Designing a nanobody against a SAV0927 family protein from Paenibacillus

Target, the SAV0927 family protein: MYEHLYEVTEQANVSFIGWAAEQGRYDFALIYSNHFIGKTLVVCMQTGRSTLLSEEDLTPEQVRVSFQLEDMTSAKEAVQILSTRIPALQVRDQY

Starting nanobody, numbered sequentially along the chain: QVQLQESGGGLVQAGGSLRLSCAASGNSYGTGYMGWYRQAPGKEREFVAAINRAGYIEYADSVKGRFTISRDNAKNTVYLQMNSLKPEDTAVYYCASGPGEYWGQGTQVTVSS

Folding the sequences together gives this model.
């Protein structure tokens, strides 16, 4: 028997972006949801890893670990791509 | 949607310094990763330096130790401090937002020997 903590449904924009790295290709899904305040849910299709990111989290070290990317070159490329697609940390401005 | 305005270019003797500025306005998404590229006559545009809002910085090998990039997030402005300038640094310097999605109009830097 389980306890139901919450259930929320929303309509959300999802962007898919694929890019070619030297080691292969990566595909990210970016879910822009109000459920995750101040964060964007990002999924790496190749590694199956997902994490919640804000723009302040966008360093190569953090991105490499979060998505288990193969090398720092791929992580640096991911940071460049994500830095223009993850909103500034201003979700509080909605209130 | 992003507008970029460079300033600070000019003529300088070898060994000298210049500070470039790039003020950005418009879409806040597009200014999350900003940087500088340069193009010398007859050459392709090449990467110089970039910085994101988290403070991650990347330099081209040819400018490491001589150039310093910084940003003021409140003013949405990026700076390039260029020291120990060489004649081979002569180029039009372009401010860019994103990985080349938006470009400024360029500012000329000329380093005389």
């Amino acid at each position: 028997m389980y306890e139901h903590l919450y259930e929320v449904t929303e309509q959300a924009n999802v962007s898919f972006i694929g890019w070619a790295a030297e080691q292969g290709r990566y595909d990210f899904a970016l879910i822009y949801s109000n459920h995750f305040i101040g964060k964007t849910l990002v999924v790496c299709m190749q590694t199956g890893r997902s994490t919640l990111l804000s723009e302040e989290d966008l360093t190569p070290e953090q991105v490499r670990v979060s998505f288990q990317l193969e090398d720092m070159t791929s992580a640096k490329e991911a940071v460049q791509i994500l830095s223009t697609r993850i909103p500034a940390l201003q979700v509080r401005d909605q209130y | 949607q992003v507008q970029l305005q460079e300033s600070g270019g000019g003529l300088v003797q070898a060994g000298g310094s210049l500070r470039l500025s790039c003020a950005a306005s418009g879409n806040s998404y597009g200014t999350g990763y900003m940087g500088w590229y340069r193009q010398a006559p007859g050459k392709e545009r090449e990467f110089v330096a970039a910085i994101n809002r988290a403070g991650y910085i990347e330099y081209a090998d040819s400018v490491k130790g001589r150039f310093t990039i910084s940003r003021d997030n409140a003013k949405n402005t990026v700076y390039l401090q260029m020291n120990s300038l060489k004649p081979e640094d002569t180029a039009v310097y372009y401010c860019a937002s994103g990985p080349g999605e938006y470009w400024g109009q360029g500012t000329q830097v000329t380093v005389s020997s």

All structures here, and the binding outcomes judged from their interfaces, are computed rather than measured.

Problem: With the starting nanobody as the template, what do Y29F in CDR1 and Y56V in CDR2 do?

Solution: Predicted affinity decreases sharply. In the template, Tyr29 lies against target Arg85, Ile86 and Pro87, and Tyr56 against target Pro60, Lys76 and Val79. The design loses a hydroxyl at one site and a whole ring at the other, and it cannot be placed reliably on the target. Either loss could be responsible.

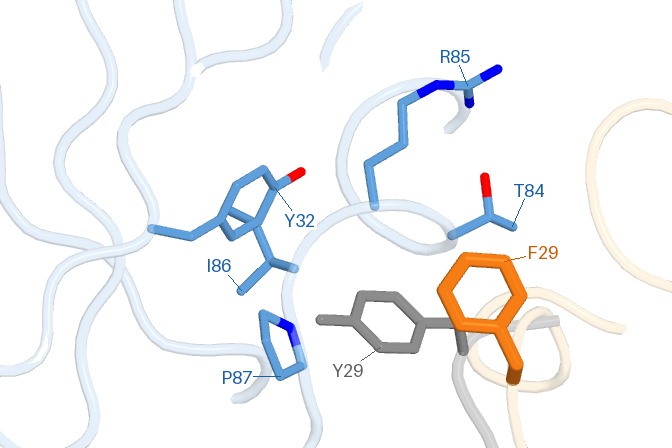
Y29F overlaid on the template's pose near target Arg85, Ile86 and Pro87, with the old side chain gray, the new one orange and target residues blue. These views use one predicted model apiece and draw its polar contacts as dashes; the text counts only contacts that most of the models share.

Problem: How does the template respond to G32Q and Y33L, both in CDR1?

Solution: The modelled interface deteriorates severely, leaving no dependable pose. Binder Gly32 only grazes target Ser83, while Tyr33 rests on target Gln80 and Ser83 and hydrogen-bonds to the former. A leucine side chain cannot make that bond, and glutamine may need more room than glycine leaves.

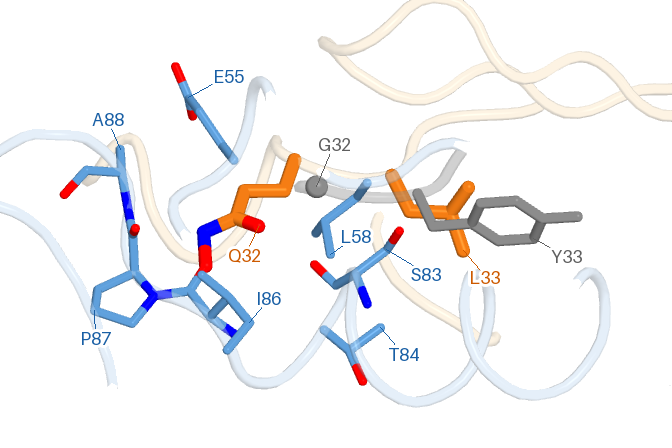
G32Q and Y33L near target Ser83 and Thr84.

Problem: What follows from S28I and Y29N in CDR1?

Solution: Predicted affinity increases, and this design becomes the template. Binder Asn29 keeps the contact with target Pro87, gives up Arg85 and Ile86, and hydrogen-bonds to the backbone of Ala88. A short amide plausibly suits the backbone of this target loop. Neither serine nor isoleucine at binder position 28 makes a steady contact here, though a contribution from that change cannot be excluded.

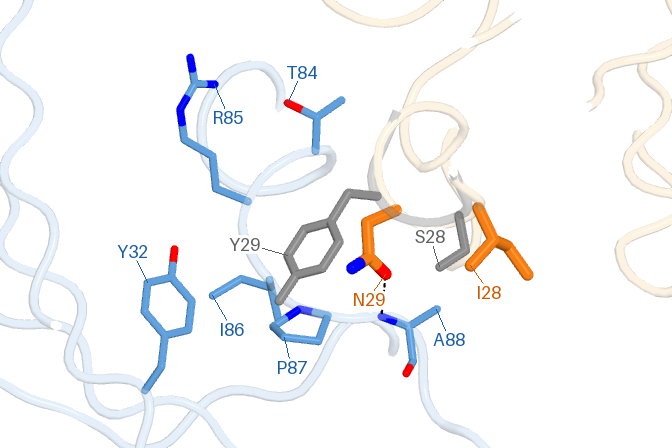
S28I and Y29N near target Pro87 and Ala88.

Problem: What happens when CDR1 receives G32L and Y33R?

Solution: The predicted effect is strongly negative. The template's Gly32 brushes target Ser83 and Thr84, and its Tyr33 lies on target Gln80. Added bulk beside this helix, or a flexible charge in place of a ring, could spoil the fit, but the design's pose is too uncertain to tell.

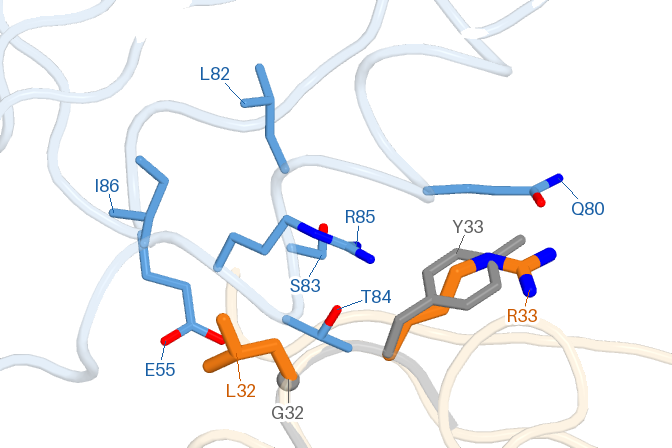
G32L and Y33R overlaid on the template's pose near target Gln80, Ser83 and Thr84.

Problem: How does a design with Y33H in CDR1 and Y56M in CDR2 fare?

Solution: Predicted affinity decreases steeply, and no trustworthy placement emerges. The changes remove both the tyrosine against target Gln80 and the one against target Pro60 and Val79. Histidine is smaller and methionine more flexible, so they may be poor substitutes for those broad, flat surfaces.

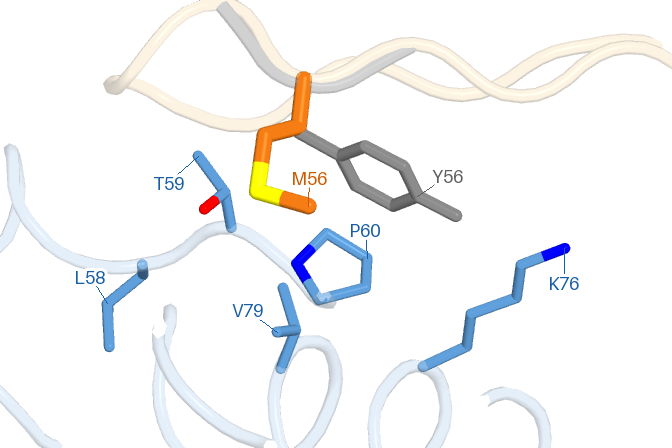
Y56M overlaid on the template's pose near target Pro60, Lys76 and Val79.

Problem: What is the effect of A54N and Y56F, both in CDR2?

Solution: The modelled interface deteriorates greatly. Like the alanine before it, binder Asn54 touches target Glu56, and it adds a hydrogen bond to that residue's backbone. Binder Phe56 keeps target Pro60 and Val79 and reaches Lys76, while binder Glu58 gains a hydrogen bond to target Gln80. These apparent gains do not explain the result.

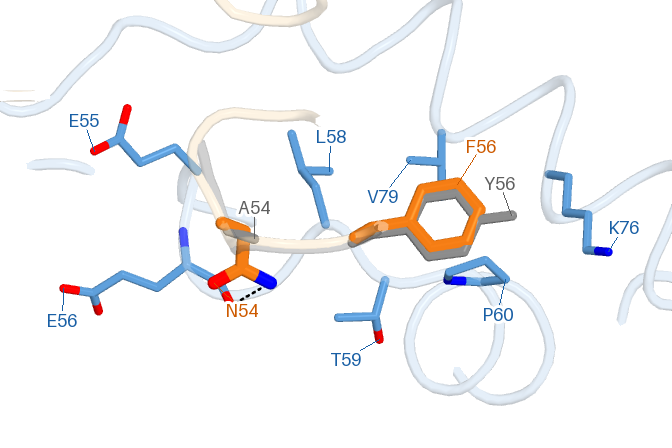
A54N and Y56F near target Glu56, Pro60, Lys76 and Val79.

Problem: What comes of G30L in CDR1 with P99E in CDR3?

Solution: The predicted effect is positive, and both changes enter the template. Binder Pro99 only skims target Gln80, whereas Glu99 forms a salt bridge with target Arg85. Binder Leu30 stays as marginal to target Thr84 as glycine, and Tyr56 loses its contact with target Val79. The new charge pair is the likeliest source of the gain, although the changes are not tested separately.

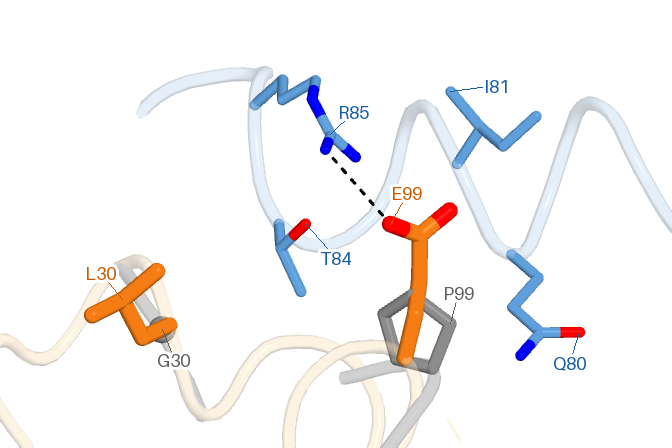
G30L and P99E near target Gln80, Thr84 and Arg85.

Problem: Where do Y33G in CDR1 and E99T in CDR3 lead?

Solution: Predicted affinity decreases by a wide margin. The nanobody loses its ring against target Gln80 and Ser83 and its salt bridge to Arg85, and it adopts a different pose. There, binder Gly33 makes a backbone-to-backbone hydrogen bond with target Thr84, and Thr99 meets the target's Tyr32 and Pro87. The lost side chains may help hold the template's orientation.

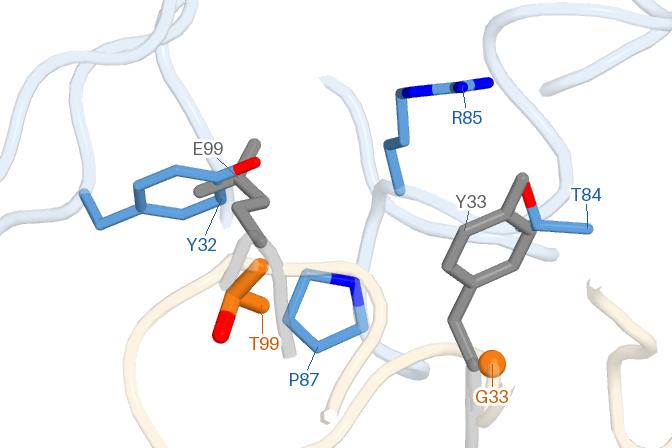
Y33G and E99T near target Tyr32, Thr84, Arg85 and Pro87, with the old binder overlaid on the new pose.

Problem: What if the template takes E58W in CDR2 and G98L in CDR3?

Solution: The predicted effect is heavily negative, with no settled pose. Both original residues make only glancing contact, Glu58 with target Lys76 and Gly98 with target Gln80 and Thr84. Light contact need not mean spare room, and one or both large hydrophobic replacements may crowd this polar surface.

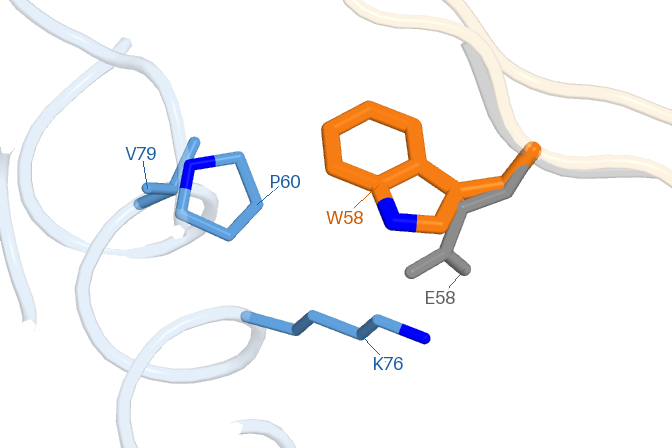
E58W overlaid on the template's pose near target Pro60, Lys76 and Val79.

Problem: How do Y33N in CDR1 and Y56F in CDR2 compare with the template?

Solution: The modelled interface deteriorates badly. Binder Tyr33 covers target Gln80 and Ser83, but the shorter Asn33 scarcely reaches Ser83. Binder Phe56 retains the tyrosine's contacts with target Pro60 and Lys76. The visible loss is thus at position 33, although Y56F also appears in an earlier steep decline and may share the blame.

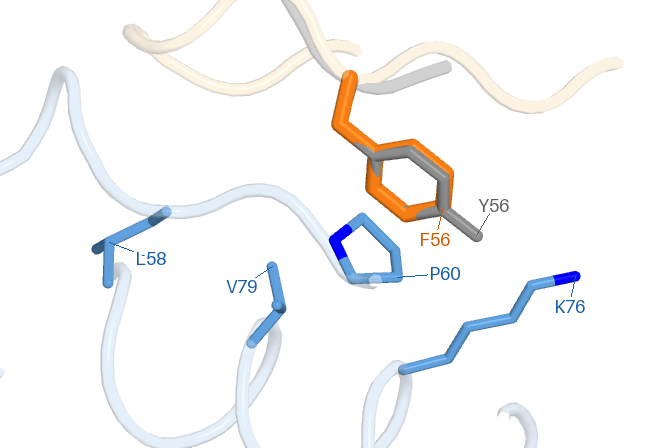
Y56F near target Pro60 and Lys76.

Problem: What do two aspartates, N29D in CDR1 and E99D in CDR3, bring?

Solution: Predicted affinity is essentially unchanged, and the template stays. Binder Asp29 preserves the contact with target Pro87 and the hydrogen bond to the Ala88 backbone, while Asp99 still pairs with target Arg85. This suggests that position 29 accepts either small polar group, and that charge matters more than length at 99.

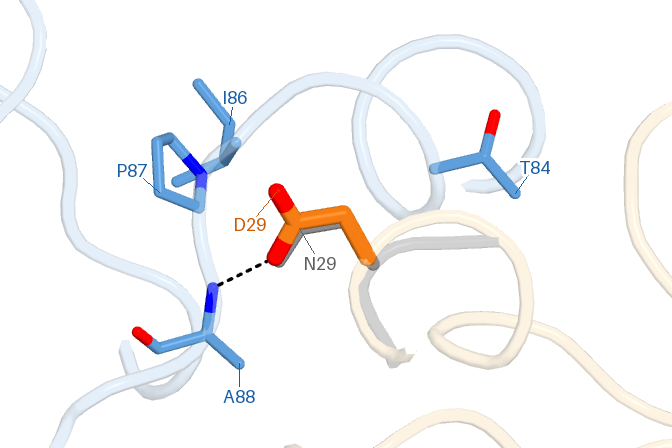
N29D near target Pro87 and Ala88.

Problem: What results from I28S in CDR1 and E99L in CDR3?

Solution: The predicted effect is negative. In the current template Ile28 leans on target Ala88, a contact that serine does not keep. Binder Leu99 touches target Gln80 but cannot form the salt bridge with Arg85. These losses seem to outweigh a regained hydrogen bond from binder Tyr33 to target Gln80 and renewed contact between binder Tyr56 and target Val79.

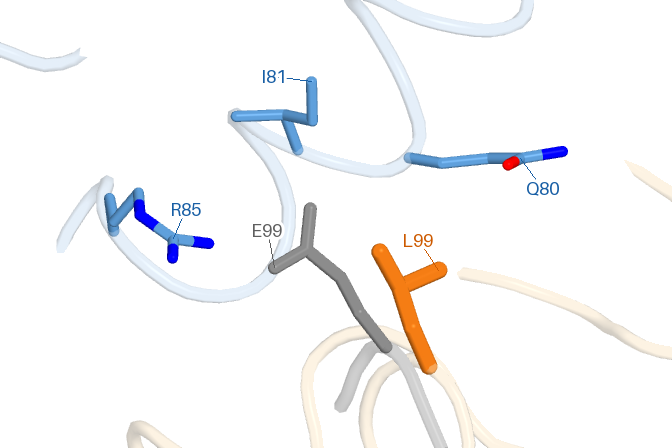
E99L near target Gln80, Ile81 and Arg85.

Problem: How does the nanobody fare with N29F in CDR1 and R53Q in CDR2?

Solution: Predicted affinity decreases drastically, and the pose becomes uncertain. Phenylalanine's side chain cannot reproduce the hydrogen bond from binder Asn29 to the target's Ala88 backbone. The template's Arg53 lies against target Glu55 and Ala88 and forms a salt bridge with Glu55, which neutral glutamine cannot do. Either loss may be costly.

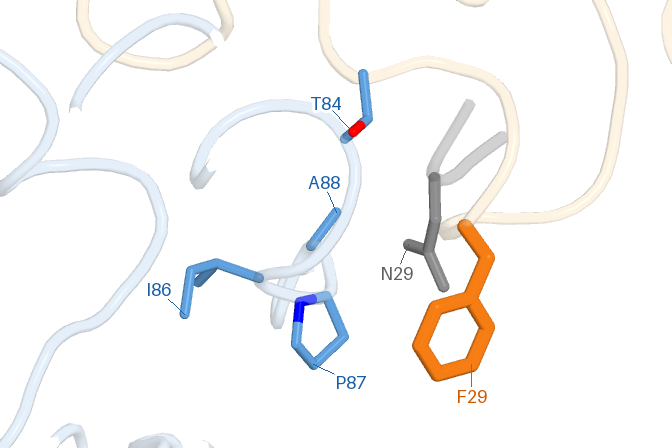
N29F near target Pro87 and Ala88.

Problem: What happens with two isoleucines in CDR2, Y56I and E58I?

Solution: The modelled interface deteriorates sharply, with no reliable arrangement to inspect. The template sets Tyr56 against target Pro60 and Lys76, with Glu58 just reaching the same lysine. Branched hydrophobic side chains offer neither a flat ring nor a complementary charge, which may account for the decline.

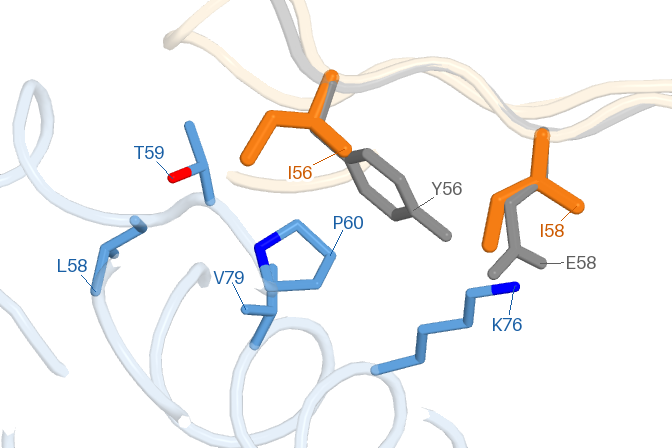
Y56I and E58I overlaid on the template's pose near target Pro60 and Lys76.

Problem: What does N29D in CDR1 do when paired with R53F in CDR2?

Solution: The predicted effect is strongly negative, and the nanobody finds no convincing pose. Since Asp29 is tolerated alongside E99D, suspicion falls mainly on R53F. Phenylalanine has bulk but no charge to pair with target Glu55, a shortcoming it shares with the glutamine tried there.

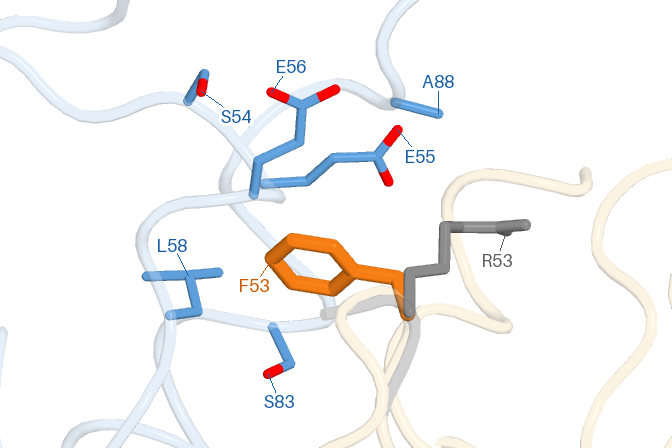
R53F overlaid on the template's pose near target Glu55 and Ala88.

Problem: What is the outcome of L30Q in CDR1 and E58Q in CDR2?

Solution: Predicted affinity decreases greatly. Binder Gln30 loses leucine's faint contact with target Thr84. Binder Gln58 hydrogen-bonds to target Gln80 instead of grazing Lys76, and Tyr56 regains target Val79. Removing a negative charge near the lysine may matter, but the contacts do not account for so large a drop.

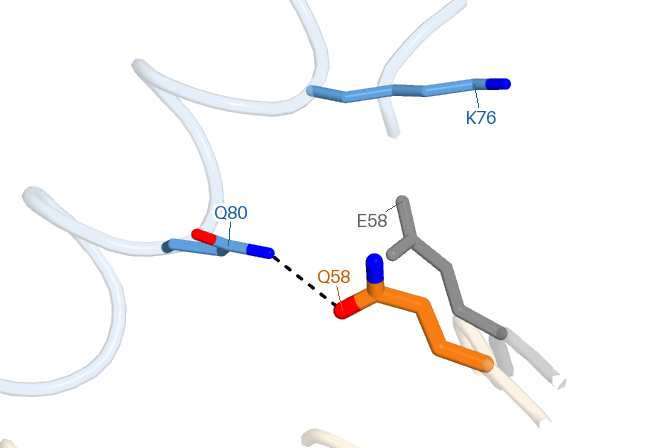
E58Q near target Lys76 and Gln80.

Problem: How does the template respond to G100P and E101D in CDR3?

Solution: The modelled interface improves, and both changes are kept. Binder Pro100 lightly touches target Gln80, where glycine has no steady contact, and neither acid at position 101 engages the target. Nearby, the backbone of binder Gly98 gains a hydrogen bond to target Gln80, while binder Ala54 and Tyr56 lose contact with target Leu58 and Lys76, respectively. Proline may stiffen the loop in a useful shape, though its effect is not separated from that of E101D.

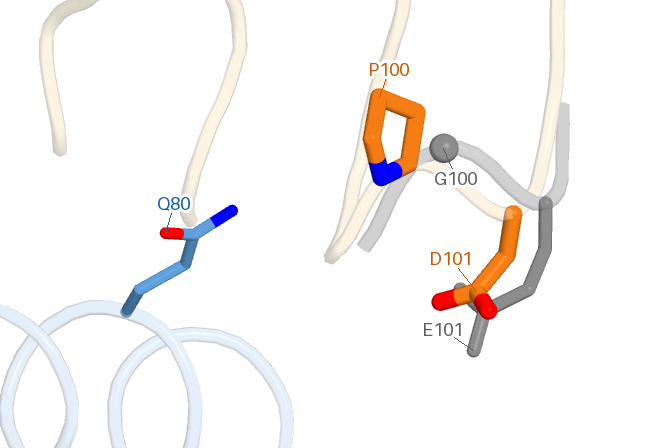
G100P and E101D with target Gln80.

This last design is the best overall. It carries S28I, Y29N, G30L, P99E, G100P and E101D, and its confidently modelled interface is far better than that of the starting nanobody.

Final sequence: QVQLQESGGGLVQAGGSLRLSCAASGNINLTGYMGWYRQAPGKEREFVAAINRAGYIEYADSVKGRFTISRDNAKNTVYLQMNSLKPEDTAVYYCASGEPDYWGQGTQVTVSS

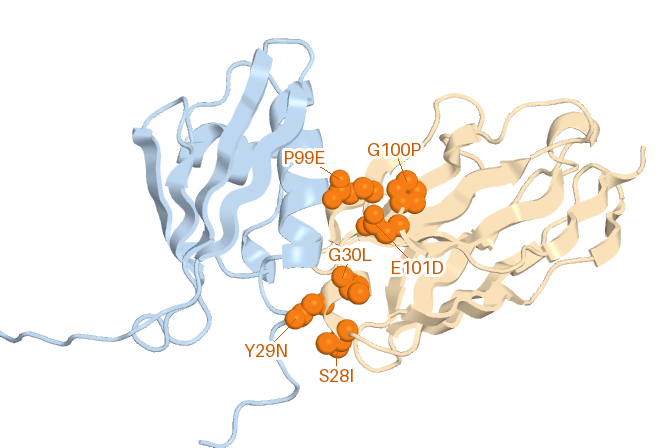
The whole final complex, with the target pale blue, the binder pale orange and side chains that differ from the start as orange spheres.

The predictions favor a binder that complements the target's charges: arginine at position 53 for target Glu55, glutamate or aspartate at 99 for target Arg85, and glutamate at 58, which forms a salt bridge with target Lys76 in the final model. They also favor tyrosine at 33 against target Gln80 and Ser83, and tyrosine at 56 against target Pro60.

At the target's Pro87 and Ala88 loop, the models prefer a small hydrogen-bonding residue at binder position 29, asparagine or aspartate, with hydrophobic Ile28 beside it. Binder Ala54 rests on target Glu56, and the Gly98 backbone bonds to target Gln80, with binder Pro100 close by. Binder Asn52 hydrogen-bonds to target Ser83 and the Leu58 backbone, although no design tests its replacement.

The predictions disfavor enlarging binder Gly32 or Gly98, replacing Tyr33 or Tyr56, and removing the charges at 53, 58 or 99. Because every design makes two changes at once, each of these preferences remains an inference from paired results.